The target was the DRBM domain of non-structural protein 1 from Rotavirus X.

Target sequence: NYIQLLNEHSQRYGFVQPTYEIIAVVSDGHHSYQCTCYYKDMKTQSTGPSKKNAKHQAAEQMFRHQCF

Starting nanobody, numbered sequentially along the chain: EVQLVESGGGLVQPGGSLRLSCAASGFTFSLALLSWVRQAPGKGLEWIGRIWNDGETNYNPSLKSLVTISRDNSKNTLYLQMNSLRAEDTATYYCARTFVGPGPYPGGLSFYMVYWGQGTTVTVSS

Backbone model:
Amino acid sequence: NYIQLLNEHSQRYGFVQPTYEIIAVVSDGHHSYQCTCYYKDMKTQSTGPSKKNAKHQAAEQMFRHQCF
Amino acid sequence: EVQLVESGGGLVQPGGSLRLSCAASGFTFSLALLSWVRQAPGKGLEWIGRIWNDGETNYNPSLKSLVTISRDNSKNTLYLQMNSLRAEDTATYYCARTFVGPGPYPGGLSFYMVYWGQGTTVTVSS
């Protein structure tokens, strides 16, 4: 669970916890969600079929950049 | 260790242009949120703008017509282009590695300049 792993990373190293921004995206009758994850000095962004999926994907991208 | 070193300051005439550079090391430059800030003699800090890892920029509205922020990730270098310079633009200019947190309002963000360079001085004078 990358969301939990990022929270644990922030607690371990004393950083402000990640912030997530989720918006609905409708294109050509398709409904999806875009999540932006802000943590430390960067942002990551992913799109998915649900809010949970989009958030988890953005967190995974962030974890891979921050935590090896 | 994180290092930020500004350069390119100097004396310039009113109406002139100047490009400042900020050489960075000790972190993954291409992923980082970076900002420019200035401080005029005897005044407080004034935020100029920021540039995100994807190249998106945000500017102080009062300076937007005068400045352009860019980055060259192949050189680990942040730039500030300044045009139509005036005497009030005389200041020490700093680059800073910037962190993001939640803002005071729903959907808003806050920004913290955590690592700073030593600054480069620009003097605009006849």

All structures and binding effects described here were computed, and none was measured.

The first design made T98I+F99Y in CDR3 of the starting nanobody, the initial reference. Thr98 had grazed target Lys40 and Asp41, while Phe99 had packed against both and against target Phe15. The binder carrying these edits was predicted to underperform the reference. It had no reliable pose, so contacts could not explain the loss.

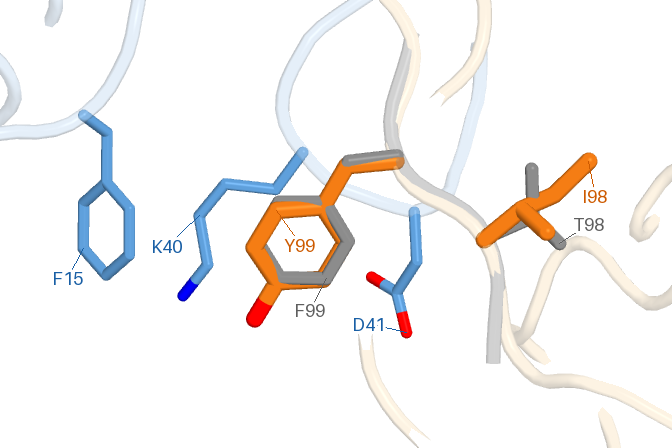
T98I+F99Y near target Phe15, Lys40 and Asp41, with old side chains in gray, new ones in orange and target residues in blue. Only one of the repeated predictions is pictured each time, with dashes for its possible hydrogen bonds; the discussion ignores those that don't recur across predictions.

In V100L+G101S, Val100 had rested on target Tyr38 and shared a backbone hydrogen bond with target Lys40, while Gly101 had brushed target Val16 and Thr19. Benchmarked against the reference, the variant ranked far lower for predicted binding. Its pose was uncertain. CDR3 may have needed glycine's flexibility, although the edits were not separated.

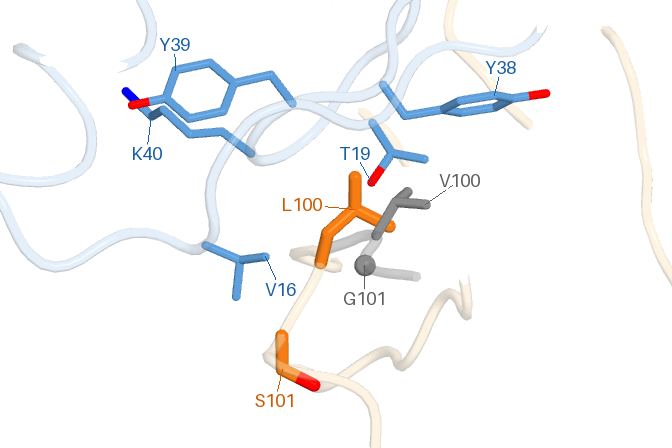
V100L+G101S near target Val16, Thr19, Tyr38 and Lys40.

L31F+L33S altered CDR1, where Leu31 had packed against target Met42 and His65, and Leu33 against target Asp41, with which it shared a backbone hydrogen bond. The predicted outcome was a gain of affinity, and this design became the reference. Phe31 kept both partners, while Ser33 traded packing for an added hydrogen bond to the Asp41 backbone. Either the broader aromatic surface or the small hydroxyl side chain could have helped.

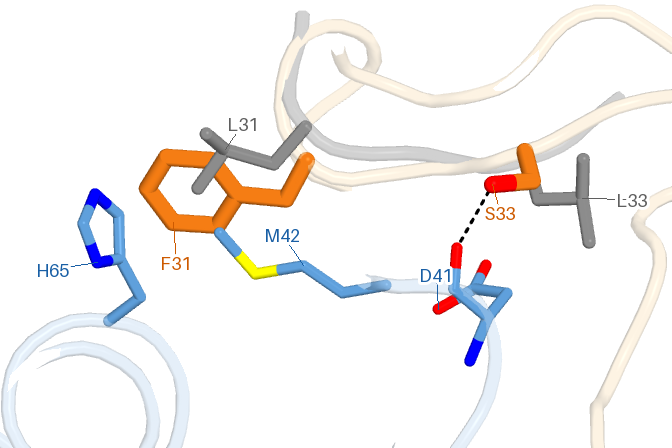
L31F+L33S near target Asp41, Met42 and His65.

V100E+L109F replaced two CDR3 residues lying against target Tyr38, with Leu109 also reaching target Thr19. With these edits present, the binder's hold was predicted to loosen greatly. Glu100 kept valine's contacts, but Phe109 made no lasting contact. Lost leucine packing and a charge placed against an aromatic ring were both plausible costs.

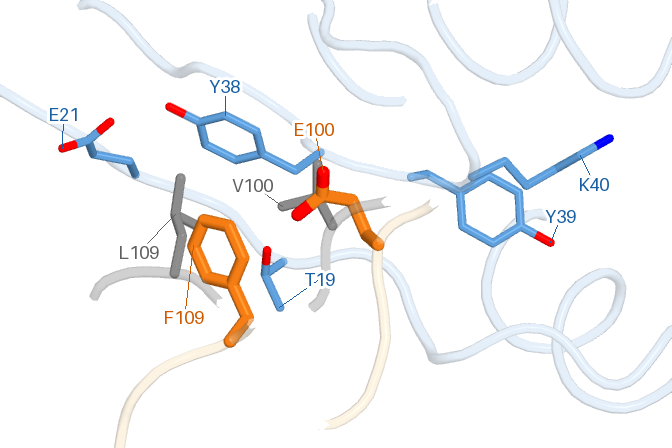
V100E+L109F near target Thr19, Tyr38 and Lys40.

F99K+G101Q changed the phenylalanine lying against target Phe15, Lys40 and Asp41, and the glycine skimming target Val16 and Thr19. This binder was predicted to fall far short of the reference. No dependable pose emerged to explain why, though the result again suggested a need for Phe99, Gly101 or both.

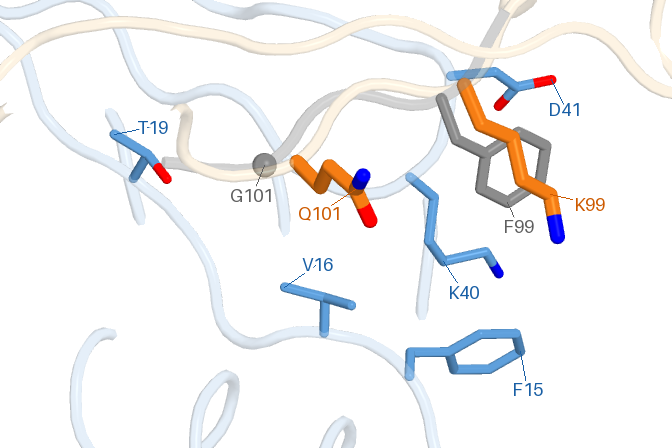
F99K+G101Q near target Phe15, Val16, Thr19, Lys40 and Asp41.

In A32S+P104S, Ala32 of CDR1 had only grazed target Asp41, and Pro104 of CDR3 had lacked a steady partner. The variant ranked above the reference for predicted binding and replaced it. Ser32 hydrogen-bonded to Asp41 and Ser104 lightly touched target Thr19, while binder Pro102 and Pro106 settled against target Val16 and Glu21, respectively. The new bond, a resettled CDR3 or both may have contributed.

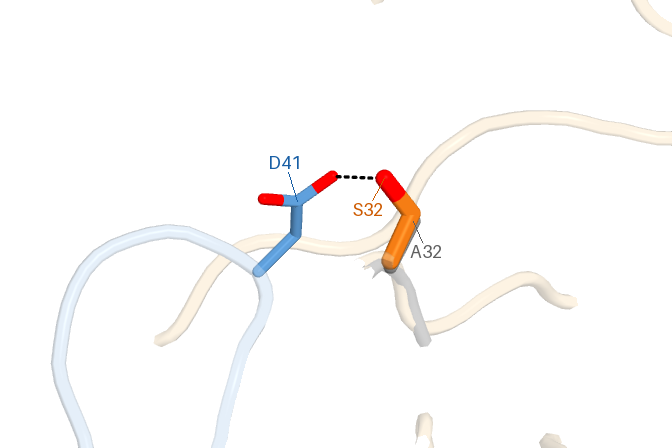
A32S near target Asp41.

R97K+V100F exchanged the CDR3 arginine that formed a salt bridge with target Asp41 and the valine on target Tyr38. The predicted outcome was a large loss of affinity. Lys97 kept the bridge and Phe100 kept the backbone bond, but its ring lay against target Asp41 and Met42 instead of Tyr38. Leaving Tyr38 may have been costly, as may losing arginine's broader hydrogen-bonding group.

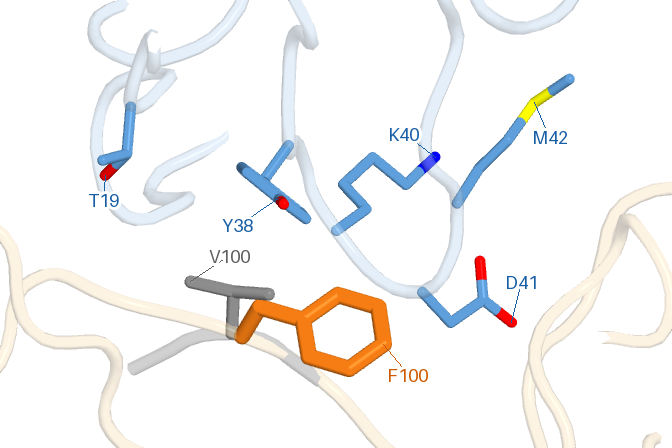
V100F near target Tyr38, Lys40, Asp41 and Met42.

In S32K+P102F, Ser32 had hydrogen-bonded to target Asp41 and Pro102 had rested on target Val16. With both edits, the modelled hold loosened sharply. Lys32 formed a salt bridge with Asp41 and Phe102 stayed on Val16, but binder Phe31, Val100 and Pro106 lost their packing against target Met42, Tyr38 and Glu21, respectively. The added bulk probably disturbed more than the bridge repaid.

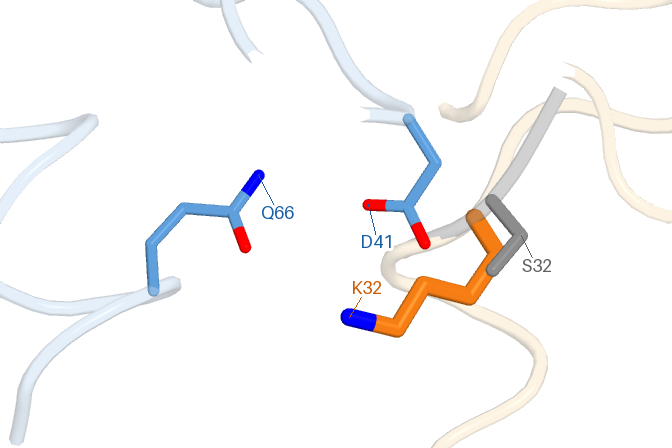
S32K near target Asp41 and Gln66.

F31Y+T98Y placed tyrosines where Phe31 had met target Met42 and His65 and where Thr98 had skimmed target Lys40 and Asp41. This binder was predicted to underperform the reference by a wide margin. Tyr31 kept both partners, Tyr98 only brushed Asp41, and binder Pro106 came off target Glu21. These modest changes did not explain so large a loss.

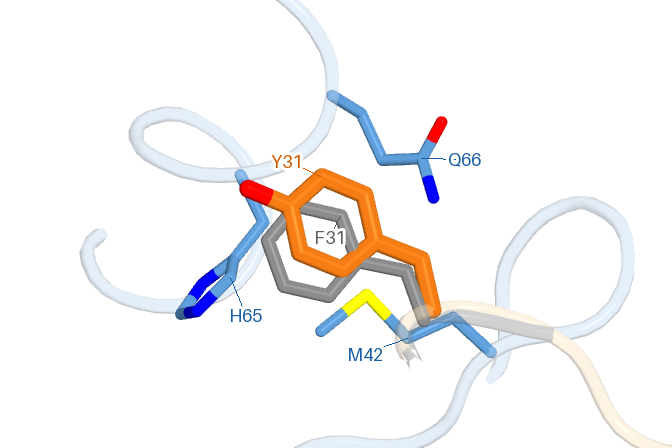
F31Y near target Met42, His65 and Gln66.

T98S+V100W shrank the threonine beside target Lys40 and Asp41 and enlarged the valine on target Tyr38. Against the reference, the variant ranked far lower for predicted binding. Trp100 kept valine's contacts and added packing and a hydrogen bond to target Thr19, but binder Leu109 lost Tyr38. The indole may have crowded out the leucine, though a cost from Ser98 could not be excluded.

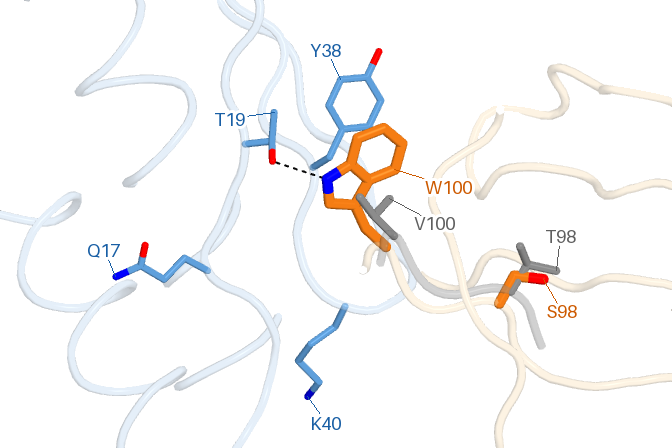
T98S+V100W near target Thr19, Tyr38 and Lys40.

P102I+Y105L altered the middle of CDR3, where Pro102 had packed against target Val16 and Tyr105 had grazed target Thr19. The predicted outcome was essentially unchanged affinity, and the reference was retained. Ile102 still met Val16, while Leu105 had no steady partner. Another aliphatic residue apparently sufficed at 102, and the tyrosine seemed to contribute little.

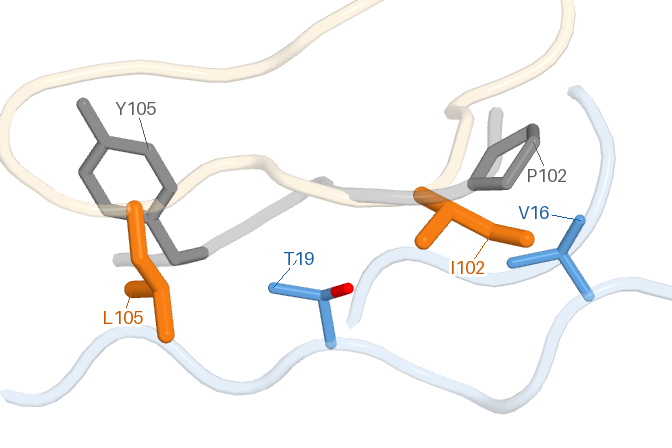
P102I+Y105L near target Val16 and Thr19.

S32A+V100L removed the hydroxyl bonded to target Asp41 and lengthened the side chain on target Tyr38. With these edits, the hold was predicted to stay about the same, and the reference stood. Ala32 lost the bond, while Leu100 kept valine's contacts and added target Val16 and Pro18. The effects may have cancelled, or both may have been small. Tolerance of leucine here pointed to G101S as the likelier cause of the V100L+G101S loss.

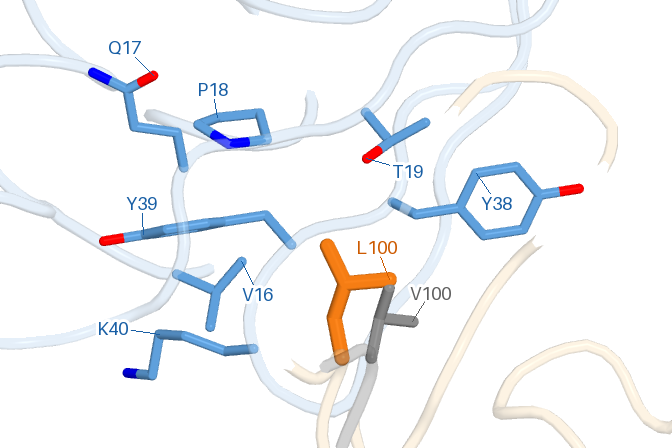
V100L near target Val16, Pro18, Tyr38 and Lys40.

In T28I+Y105S+G107P, Thr28 of CDR1 had made no lasting contact, while Tyr105 and Gly107 had brushed target Thr19 and Glu21, respectively. This binder was predicted to outperform the reference and took its place. None of the new residues made substantial contact, but binder Pro106 now packed against target Thr19, Tyr20 and Tyr38 as well as Glu21. Its new neighbors may have shaped the loop to seat it better, although no edit was isolated.

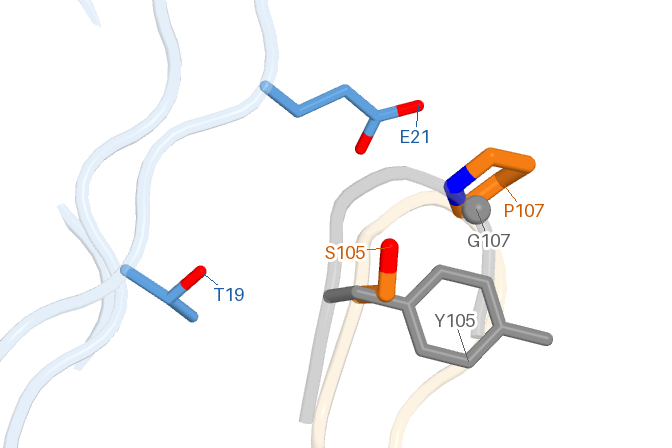
Y105S+G107P near target Thr19 and Glu21.

S33Q+L109I changed the serine bonded to the backbone of target Asp41 and the leucine on target Tyr38. The variant ranked far below the reference for predicted binding. Ile109 still met Tyr38, but Gln33 replaced the side-chain hydrogen bond with packing, and binder Phe31 lost target Met42. Like the original leucine, glutamine may have been too large for this position.

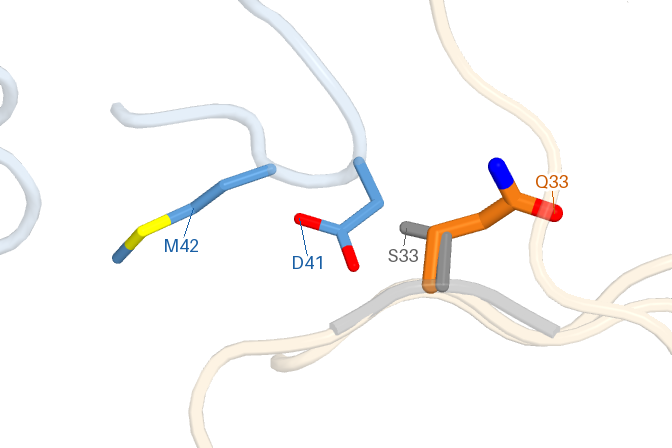
S33Q near target Asp41 and Met42.

F31L+P107G restored two starting residues, where Phe31 had lain against target Met42 and His65 and Pro107 had skimmed target Glu21. The predicted outcome was a large drop in affinity. Leu31 kept both partners and the Gly107 backbone hydrogen-bonded to Glu21, but binder Pro106 lost target Thr19, Tyr20 and Glu21. This fitted a loop-stiffening role for Pro107, although the smaller side chain at 31 may also have mattered.

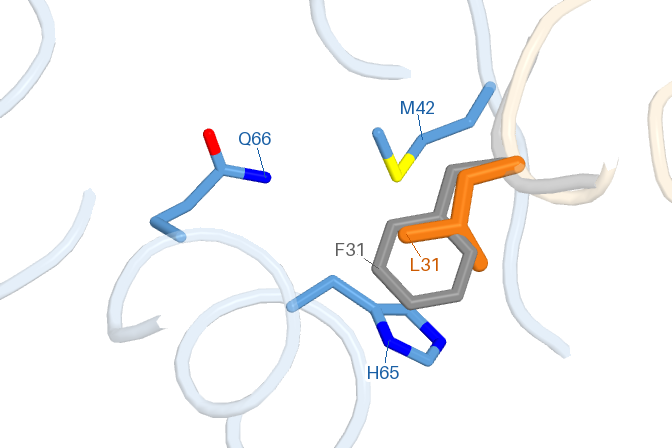
F31L near target Met42, His65 and Gln66.

S104G+Y112F removed two CDR3 hydroxyls, from residues that had lightly touched target Thr19 and Val16, respectively. With these edits, the hold was expected to loosen greatly. Both light contacts persisted, but binder Pro106 again lost target Thr19, Tyr20 and Glu21. Glycine may have made the loop too mobile, or the tyrosine hydroxyl may have supported its shape.

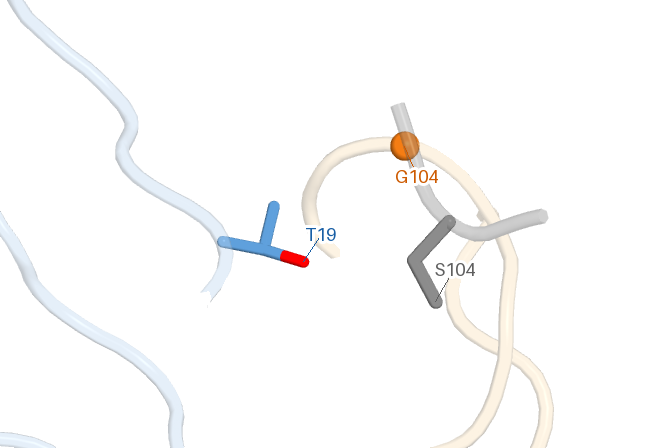
S104G near target Thr19.

In T98V+V100A, Thr98 had grazed target Lys40 and Asp41, and Val100 had rested on target Tyr38. This binder was predicted to perform far worse than the reference. Ala100 kept the backbone bond to Lys40 but no longer reached Tyr38, and binder Pro106 lost most of its packing. Alanine was probably too short, although every design that replaced Thr98 also ranked lower.

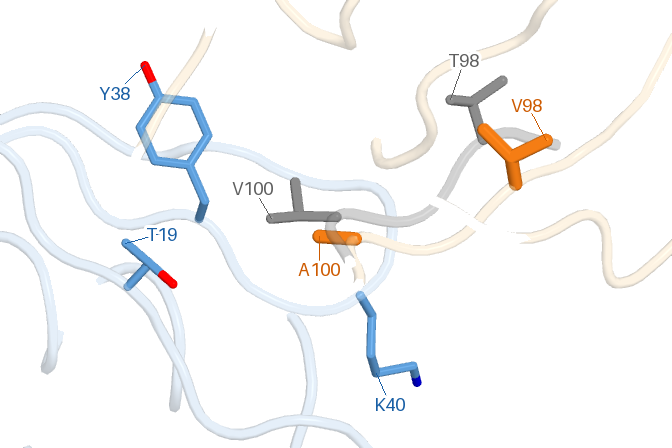
T98V+V100A near target Thr19, Tyr38 and Lys40.

The best design overall carried T28I+L31F+A32S+L33S+P104S+Y105S+G107P. It ranked far above the starting nanobody for predicted binding, and its interface was modelled with confidence.

Final sequence: EVQLVESGGGLVQPGGSLRLSCAASGFIFSFSSLSWVRQAPGKGLEWIGRIWNDGETNYNPSLKSLVTISRDNSKNTLYLQMNSLRAEDTATYYCARTFVGPGSSPPGLSFYMVYWGQGTTVTVSS

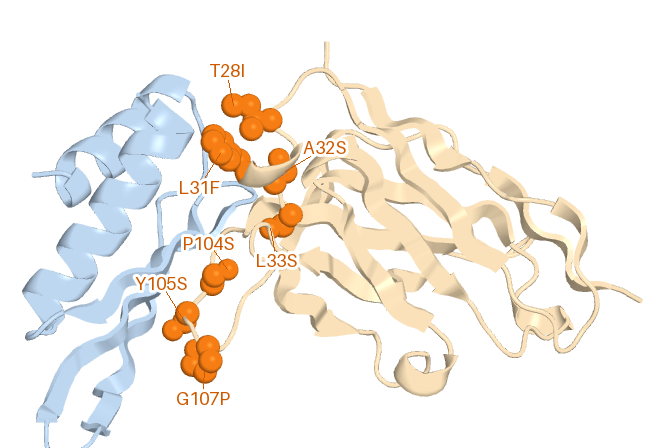
The final complex, with the target in pale blue, the binder in pale orange and side chains that differ from the start as orange spheres.

The predictions favored a binder that gripped the target from Tyr38 to Lys43. Target Asp41 took hydrogen bonds from small serines at binder positions 32 and 33 and a salt bridge from Arg97. Target Lys43 was met by binder Trp52, Asn53 and the acidic Asp54 and Glu56, none of which was varied. The favored packing placed binder Phe31 on target Met42 and His65, binder Phe99 on target Lys40 and Asp41, and binder Leu109 and a medium aliphatic residue at 100 on target Tyr38. Proline or isoleucine at 102 covered target Val16. Binder Pro106 lay across target Thr19 to Glu21, with Ser104, Ser105 and Pro107 around it.

The predictions disfavored designs with aromatic, charged or very small residues at binder position 100, long side chains at 32 or 33, glycine at 104 or 107, or replacements of Thr98, Phe99, Gly101 or Leu109. Because edits always came in combination, each of these preferences remained an inference. A new salt bridge or hydrogen bond did not improve predicted binding when the surrounding packing was broadly disrupted.